User: The target is a transcription regulator from Paucilactobacillus suebicus: MNKYSKEITMADQYVNDIFDELSMFISQDGIQDDEKIWAANHVDDPQLKEIIAHLSTTDIKVMVQLAWDDSYHAKQLPSLTGVSQATVSRVLTKLEKYDVAYKYRDTKNNKEVLVRLTDKGRELAVVHTKLDQALLKQAQEVMQKYSRDDLAKFVSMLHDIRQIRAK

The starting nanobody is: QVQLQESGGGSVQAGGSLRLSCVASGSIFSRMIFDWYRQAPGKQRELVAGISRKGDTFYGDFVKGRFTISRDNAKNTVYLQMDSLKPEDTAVYYCAAYYRDDSGGLYLYWGHGTQVTVSS

A model of the two together, with the target as the first chain:
């Protein structure tokens, strides 16, 4: 075997290792449980603790998006969150059920559905934003040992991996 | 730190009117959205009305055109004009404020509430 065959084989092994790590990351259940525990410990209201236990990562993503502005047209949310319109619709119905968000129509523009957070939704969004900020700070500390060039290459690799599609 | 103080509650007979006020401390009033909530004994807190930074308003279904929310940025005050009051409007009314800073920090503030009592 020549040196090029050995290098190609080693590159295939590193690609496999990368996808093994991504598979472990995607399937890791403990991260979501830790985040729910953290969030529940940052609210006093038992109703809010109960809601936290029932919200999925996707539910939280839509909820936190709603906190960035006064209101949103429901049609904006799929593109803003990267979640399909069908999934957004199911999430909004769930958020209404838990009194986290509500839909309404402007009296001047009766054709458009607007979405806003309730008081509960706003409190939960505050808690989850603090969690995101704490996690970002932790990530920055973990990543300090890597060069800026290493981090730039890693972002590029993750972007390329994200474009991989069946078909 | 923002503090909210409600006033204007009291007792009225059915069909009467009250005007609630919520005064906010601090310089960020014009960047806040405000909601009025109410809570009767033994009931869950429910949305009465809200007003965006731009003045867009919305109302709970039970309001049926009887209440009007407004804001005066010069006075750092949000109002709830309540007309055609009914005994079922009896509750403690709370002002809530929501603020997002430029860095993405989110803040929620509550007033202490003001009692509204409507007698038959």
């Amino acid at each position: 075997m020549n040196k090029y065959s050995k290098e190609i084989t080693m590159a295939d092994q590193y690609v496999n290792d990368i996808f093994d790590e991504l598979s472990m990351f995607i399937s890791q259940d403990g991260i979501q449980d830790d985040e729910k525990i953290w969030a529940a410990n940052h609210v006093d209201d038992p109703q809010l603790k109960e809601i936290i236990a029932h919200l999925s990562t996707t539910d939280i993503k839509v909820m936190v998006q709603l906190a960035w502005d006064d209101s949103y047209h429901a049609k904006q949310l799929p593109s803003l969150t990267g979640v399909s319109q069908a999934t957004v619709s199911r999430v909004l119905t769930k958020l209404e059920k838990y009194d986290v968000a509500y839909k309404y129509r402007d009296t001047k523009n009766n054709k458009e559905v607007l979405v806003r957070l309730t008081d509960k939704g706003r409190e939960l969004a505050v808690v989850h934003t603090k969690l995101d900020q704490a996690l970002l700070k932790q990530a920055q500390e973990v990543m300090q040992k890597y060069s800026r060039d290493d981090l730039a290459k890693f972002v590029s690799m993750l972007h390329d991996i994200r474009q991989i599609r069946a078909k | 730190q923002v503090q909210l103080q409600e006033s204007g509650g009291g007792s009225v007979q059915a069909g009467g009117s009250l005007r609630l006020s919520c005064v906010a401390s601090g310089s960020i009033f014009s960047r806040m959205i405000f909601d009025w909530y109410r809570q009767a004994p033994g009931k869950q807190r429910e949305l009465v009305a809200g007003i965006s930074r731009k003045g867009d308003t919305f109302y709970g279904d039970f309001v049926k055109g009887r209440f009007t929310i407004s804001r005066d940025n010069a006075k750092n005050t949000v109002y709830l004009q309540m007309d055609s009051l009914k005994p079922e409007d009896t509750a403690v009314y709370y002002c809530a404020a929501y603020y997002r800073d430029d860095s993405g920090g989110l803040y929620l503030y509550w007033g202490h509430g003001t009692q509204v009592t409507v007698s038959s």

Where does it sit?

Advisor: It covers the target's helix around Asp119 to Thr129, a helix end and loop at Trp68 to Asp70, and strand residues Tyr102, Tyr104 and Arg116. Numbering is sequential along each chain, with no antibody scheme. All structures and binding effects here are computed, not measured.

User: Give a verdict on Tyr98Trp in the binder: tighter, looser or the same?

Advisor: Looser, by prediction. Tyr98 in CDR3 rests against the target's Arg122, and with tryptophan no reliable pose emerges. The larger ring may not fit.

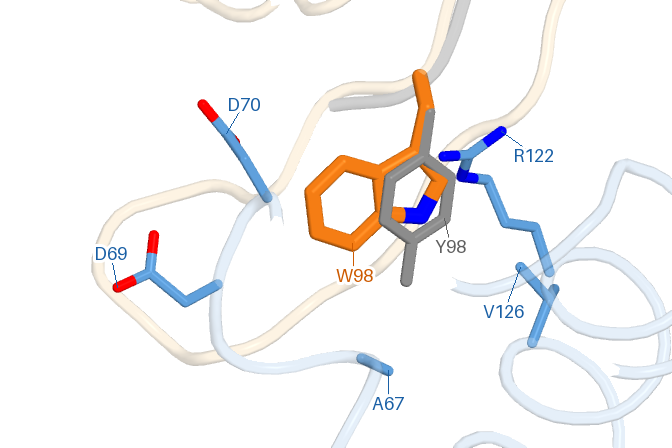
Tyr98Trp near target Asp70 and Arg122, with the old side chain gray, the new one orange and target residues blue. Only one of the repeated predictions is pictured each time, with dashes for its possible hydrogen bonds; only those that persist from model to model count as bonds in the text.

User: What is the expected effect of Leu106Lys?

Advisor: It is expected to diminish binding. Leu106 in CDR3 lies on the target's Ala125, Val126 and Thr129. The lysine variant cannot be placed confidently, plausibly because this largely nonpolar patch suits a charge poorly.

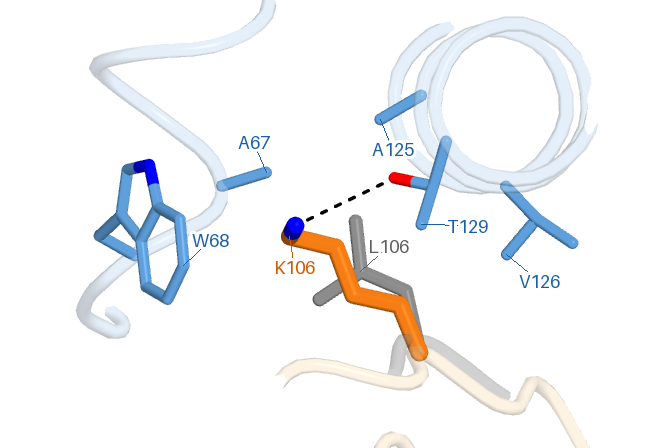
Leu106Lys beside target Ala125, Val126 and Thr129.

User: Does Lys54Met make the binder stickier?

Advisor: No, it is predicted to be less sticky. Lys54 in CDR2 has no lasting target contact, and the variant's pose is uncertain, so contacts do not explain the loss.

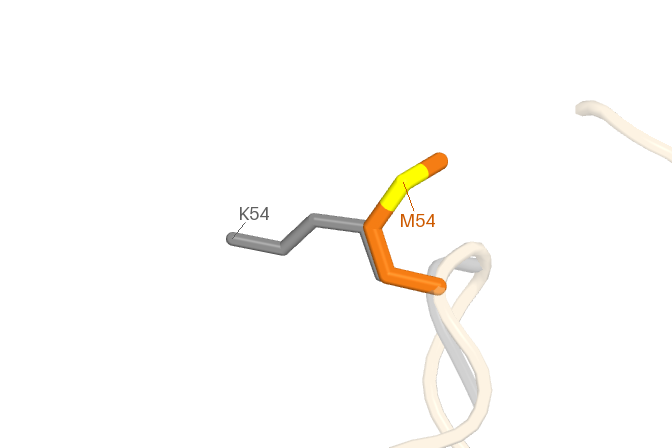
Lys54Met laid onto the earlier pose, with no target residue close enough to draw.

User: Does Ile33Ser/Phe58Ile bind less well than the starting design?

Advisor: No, it is predicted to bind better and becomes the working design. In CDR1, Ser33 hydrogen-bonds to the target's Asp70, which isoleucine only leans on. In CDR2, Ile58 keeps phenylalanine's contacts with target Tyr102, Tyr104 and Arg116. The binder's Arg100 also gains a hydrogen bond to the backbone of target Ala67. This step cannot divide the credit between the edits.

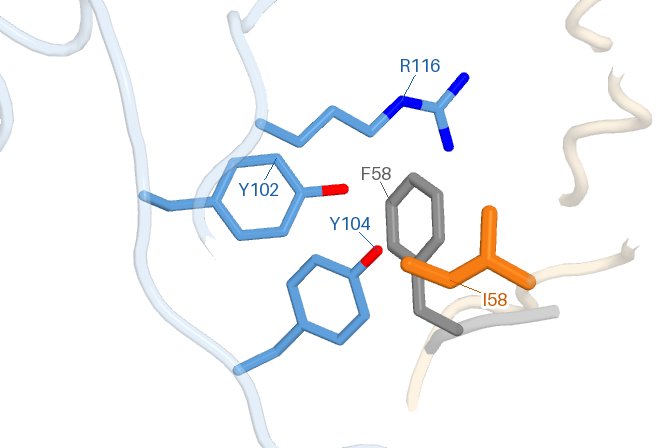
Phe58Ile beside target Tyr102, Tyr104 and Arg116.

User: If Leu108Phe is the only difference from the working design, does binding stay the same?

Advisor: No, predicted binding increases, and the edit is kept. Leu108 in CDR3 touches only Glu123 on the target, whereas phenylalanine also reaches Asp119 and Arg122. The broad ring probably covers the carbon portions of these charged side chains.

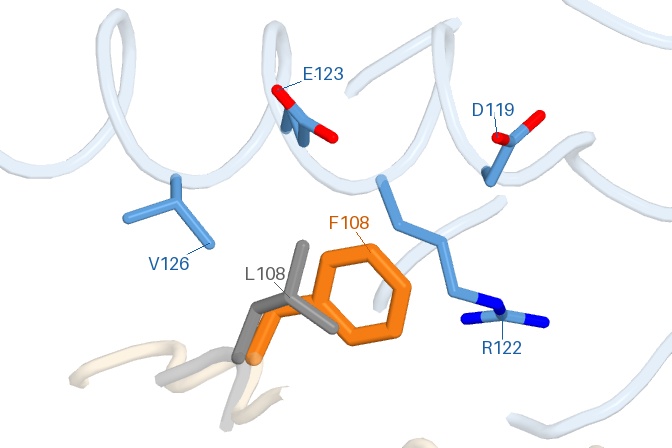
Leu108Phe beside target Asp119, Arg122 and Glu123.

User: Tighter, looser or the same with Gly50Leu?

Advisor: Much looser, by prediction. Gly50 in CDR2 makes no steady contact, and leucine reaches the target's Arg116. However, binder Tyr37 loses its hydrogen bond to target Asp119's backbone, and binder Ile58 leaves target Tyr102. Despite new polar contacts elsewhere, the added bulk seems to shift the interface unfavorably.

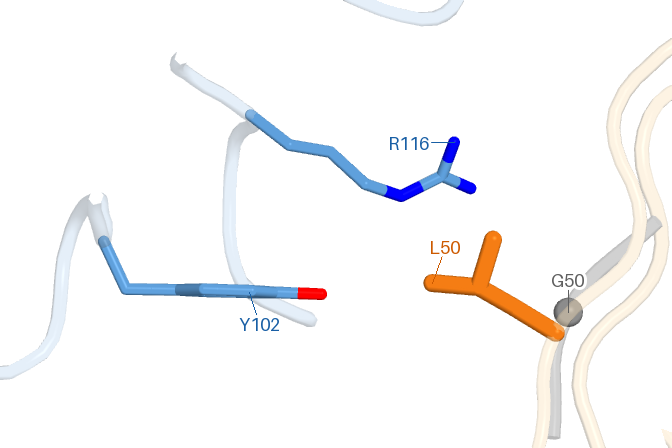
Gly50Leu near target Tyr102 and Arg116.

User: What effect is expected from Ile58Phe?

Advisor: It is expected to diminish binding greatly. Isoleucine sits against the target's Tyr102, Tyr104 and Arg116, while restoring the ring leaves no dependable pose. Phenylalanine makes those contacts in the starting design, so the preference for isoleucine may depend on the other edits now present.

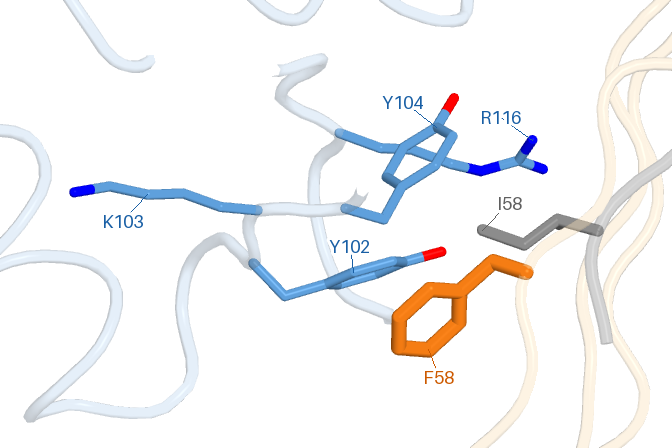
Ile58Phe beside target Tyr102, Tyr104 and Arg116.

User: Is the binder stickier with Tyr107Trp?

Advisor: No, it is predicted to be far less sticky. Tyr107 in CDR3 only grazes the target's Val126, and tryptophan holds no steady contact. So small a change in contacts does not explain so large a loss.

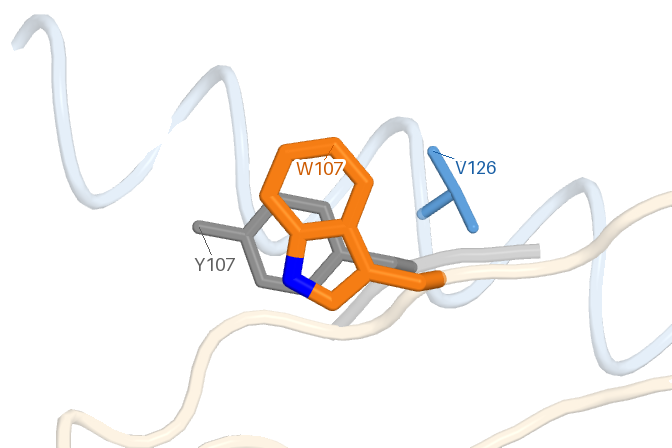
Tyr107Trp near target Val126.

User: Does Leu106Ile bind less well than the working design?

Advisor: Yes, much less well in the prediction. Leucine now spans the target's Ala67, Ala125, Val126 and Thr129, but isoleucine keeps only Ala67 and Val126. Branching closer to the backbone apparently costs reach, even though hydrophobicity is preserved.

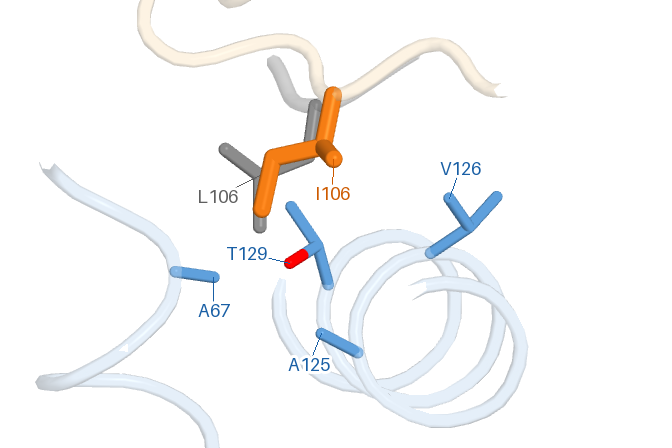
Leu106Ile among target Ala67, Ala125, Val126 and Thr129.

User: With Asp56Trp alone, does binding remain the same?

Advisor: No, predicted binding falls sharply. In the working design, Asp56 in CDR2 forms a salt bridge with the target's Lys108. Tryptophan gives no trustworthy pose, and either the lost charge or the added bulk could be responsible.

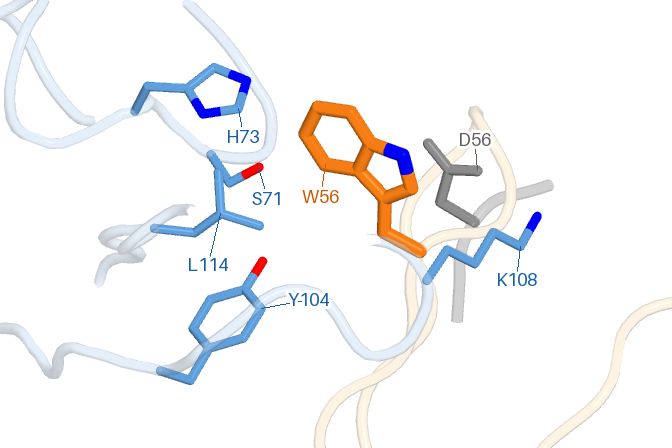
Asp56Trp near target His73, Tyr104 and Lys108.

User: What is the verdict on Leu106Gln/Phe108Trp?

Advisor: Much looser, by prediction. Both original binder residues lie along the target's helix, and the variant has no settled placement. Glutamine brings polarity to a nonpolar patch and tryptophan needs more room, but their effects cannot be separated.

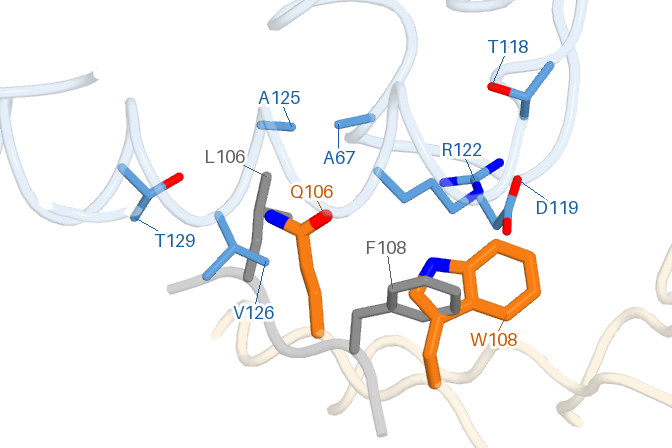
Leu106Gln/Phe108Trp along target Asp119, Arg122, Val126 and Thr129.

User: What is Asp56Asn/Phe108Leu expected to do?

Advisor: It is expected to diminish binding. Neutral Asn56 loses the salt bridge to target Lys108, and the binder's Leu108 again touches only target Glu123. Undoing the earlier phenylalanine gain could account for the decline, so asparagine's share is unclear.

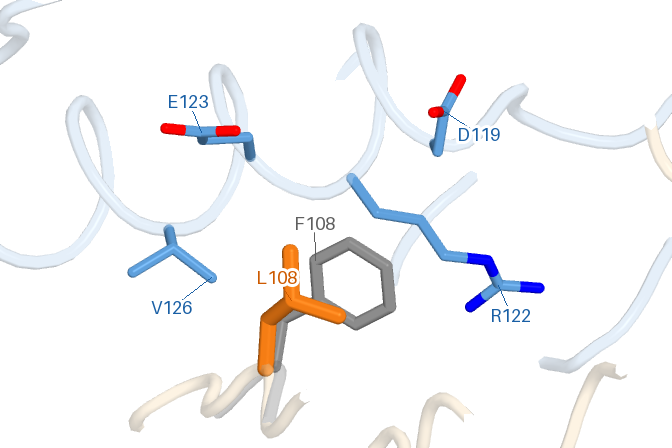
Phe108Leu beside target Asp119, Arg122 and Glu123.

User: Does Ile58Met make it stickier?

Advisor: No, far less sticky, as modelled. Methionine keeps the target's Tyr104 and Arg116 but misses Tyr102, and binder Leu106 loses target Thr129. A compact, branched side chain may brace this surface better than a flexible one.

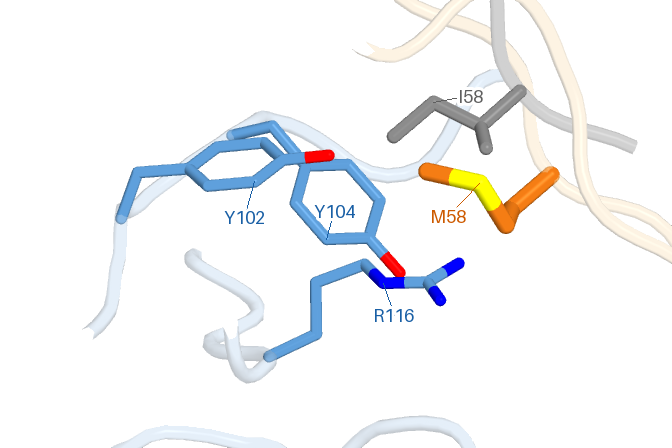
Ile58Met beside target Tyr102, Tyr104 and Arg116.

User: Does Ser33Tyr/Leu106Val bind less well?

Advisor: Yes, predicted binding is much weaker. Ser33's hydrogen bond to target Asp70 and Leu106's helix contacts give way to an uncertain pose. Tyrosine may crowd the target's loop, or valine may fall short of the helix, but neither edit is tested alone.

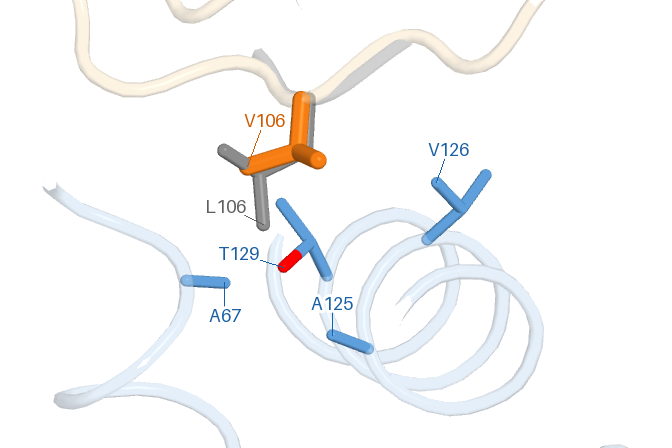
Leu106Val laid onto the earlier pose, near target Ala67, Ala125, Val126 and Thr129.

User: If Tyr98Leu is the only change, is binding the same?

Advisor: No, predicted binding increases greatly, and Leu98 joins the working design. Like tyrosine, it rests on the target's Arg122. Binder Asp35 regains a salt bridge to that arginine, and binder Ser103's backbone gains a hydrogen bond to target Gln133, although binder Tyr37 loses its bond to target Asp119's backbone. Since tryptophan fares worse than tyrosine, a smaller side chain probably lets the surfaces settle together.

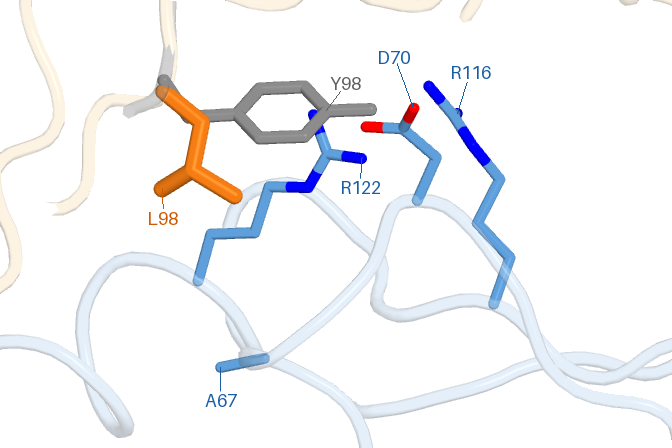
Tyr98Leu near target Asp70, Arg116 and Arg122.

User: Is Phe108Glu tighter, looser or the same?

Advisor: Much looser, by prediction. The ring covers the target's Asp119, Arg122 and Glu123, while glutamate yields no reliable pose. Repulsion from the two acidic residues is a likely cause, along with lost packing.

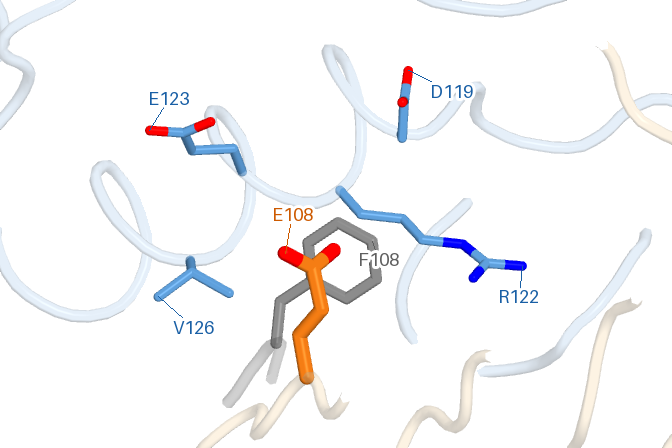
Phe108Glu beside target Asp119, Arg122 and Glu123.

User: What is the expected effect of Arg100Phe?

Advisor: It is expected to diminish binding greatly. Arg100 in CDR3 lies against the target's Trp68 and hydrogen-bonds to the backbone of its Ala67. Phenylalanine touches both but cannot donate that bond, which may be the main cost. Binder Ile58 also loses target Tyr102.

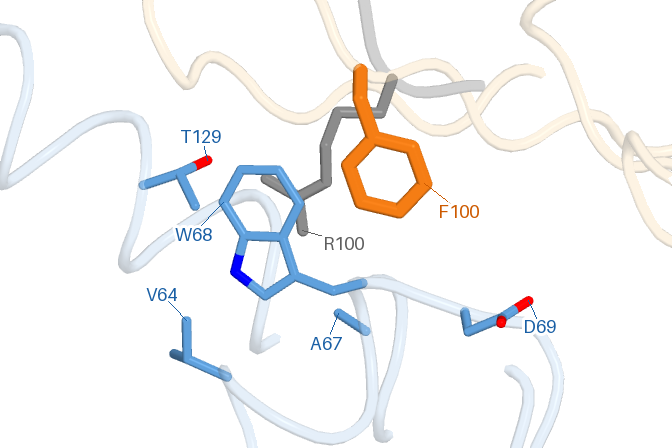
Arg100Phe near target Ala67 and Trp68.

User: Does Arg53Leu/Arg100Lys make the binder stickier?

Advisor: No, it is predicted to be less sticky. In CDR2, Arg53's salt bridge with target Asp69 is replaced by a hydrogen bond from Leu53's backbone to target Asp70. Lys100 still lies on target Trp68 and bonds to its backbone instead of Ala67's, while binder Leu106 picks up target Ala67. The lost charge pair may matter, but it is not isolated.

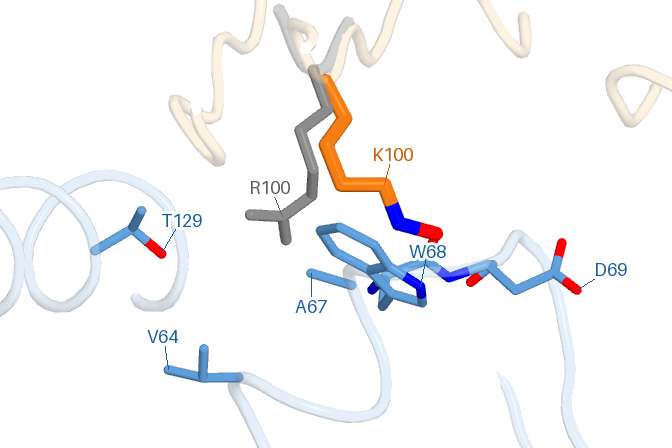
Arg100Lys near target Ala67, Trp68 and Asp69.

User: Which design is best overall?

Advisor: The one carrying Ile33Ser/Phe58Ile/Tyr98Leu/Leu108Phe, which has a confidently modelled interface and is predicted to bind far better than the start.

Its sequence is: QVQLQESGGGSVQAGGSLRLSCVASGSIFSRMSFDWYRQAPGKQRELVAGISRKGDTIYGDFVKGRFTISRDNAKNTVYLQMDSLKPEDTAVYYCAALYRDDSGGLYFYWGHGTQVTVSS

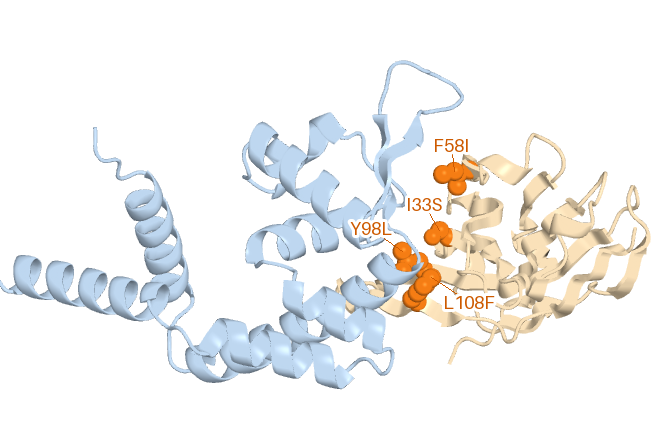
The final complex, with the target pale blue, the binder pale orange and the side chains that differ from the start as orange spheres.

User: What does this target want from a binder?

Advisor: The predictions favor closely fitted hydrophobic side chains. Along the target's helix, these are the binder's Leu98 on Arg122, Phe108 across Asp119, Arg122 and Glu123, and Leu106 on Ala125, Val126 and Thr129. On the target's strands, the binder's Ile58 fits Tyr102, Tyr104 and Arg116.

Around these they favor polar partners, notably binder Arg100 donating a hydrogen bond to target Ala67's backbone. The best design also pairs binder Asp35 with target Arg116 and Arg122, and binder Arg45, Arg53 and Ser33 with target Asp119, Asp69 and Asp70 respectively, though none of these binder residues is edited alone.

On the binder, the predictions disfavor bulk at 50 and 56, aromatic rings at 98, an acid at 108, and lysine or even isoleucine in place of Leu106. They also favor keeping Lys54 and Tyr107, despite how little these touch the target.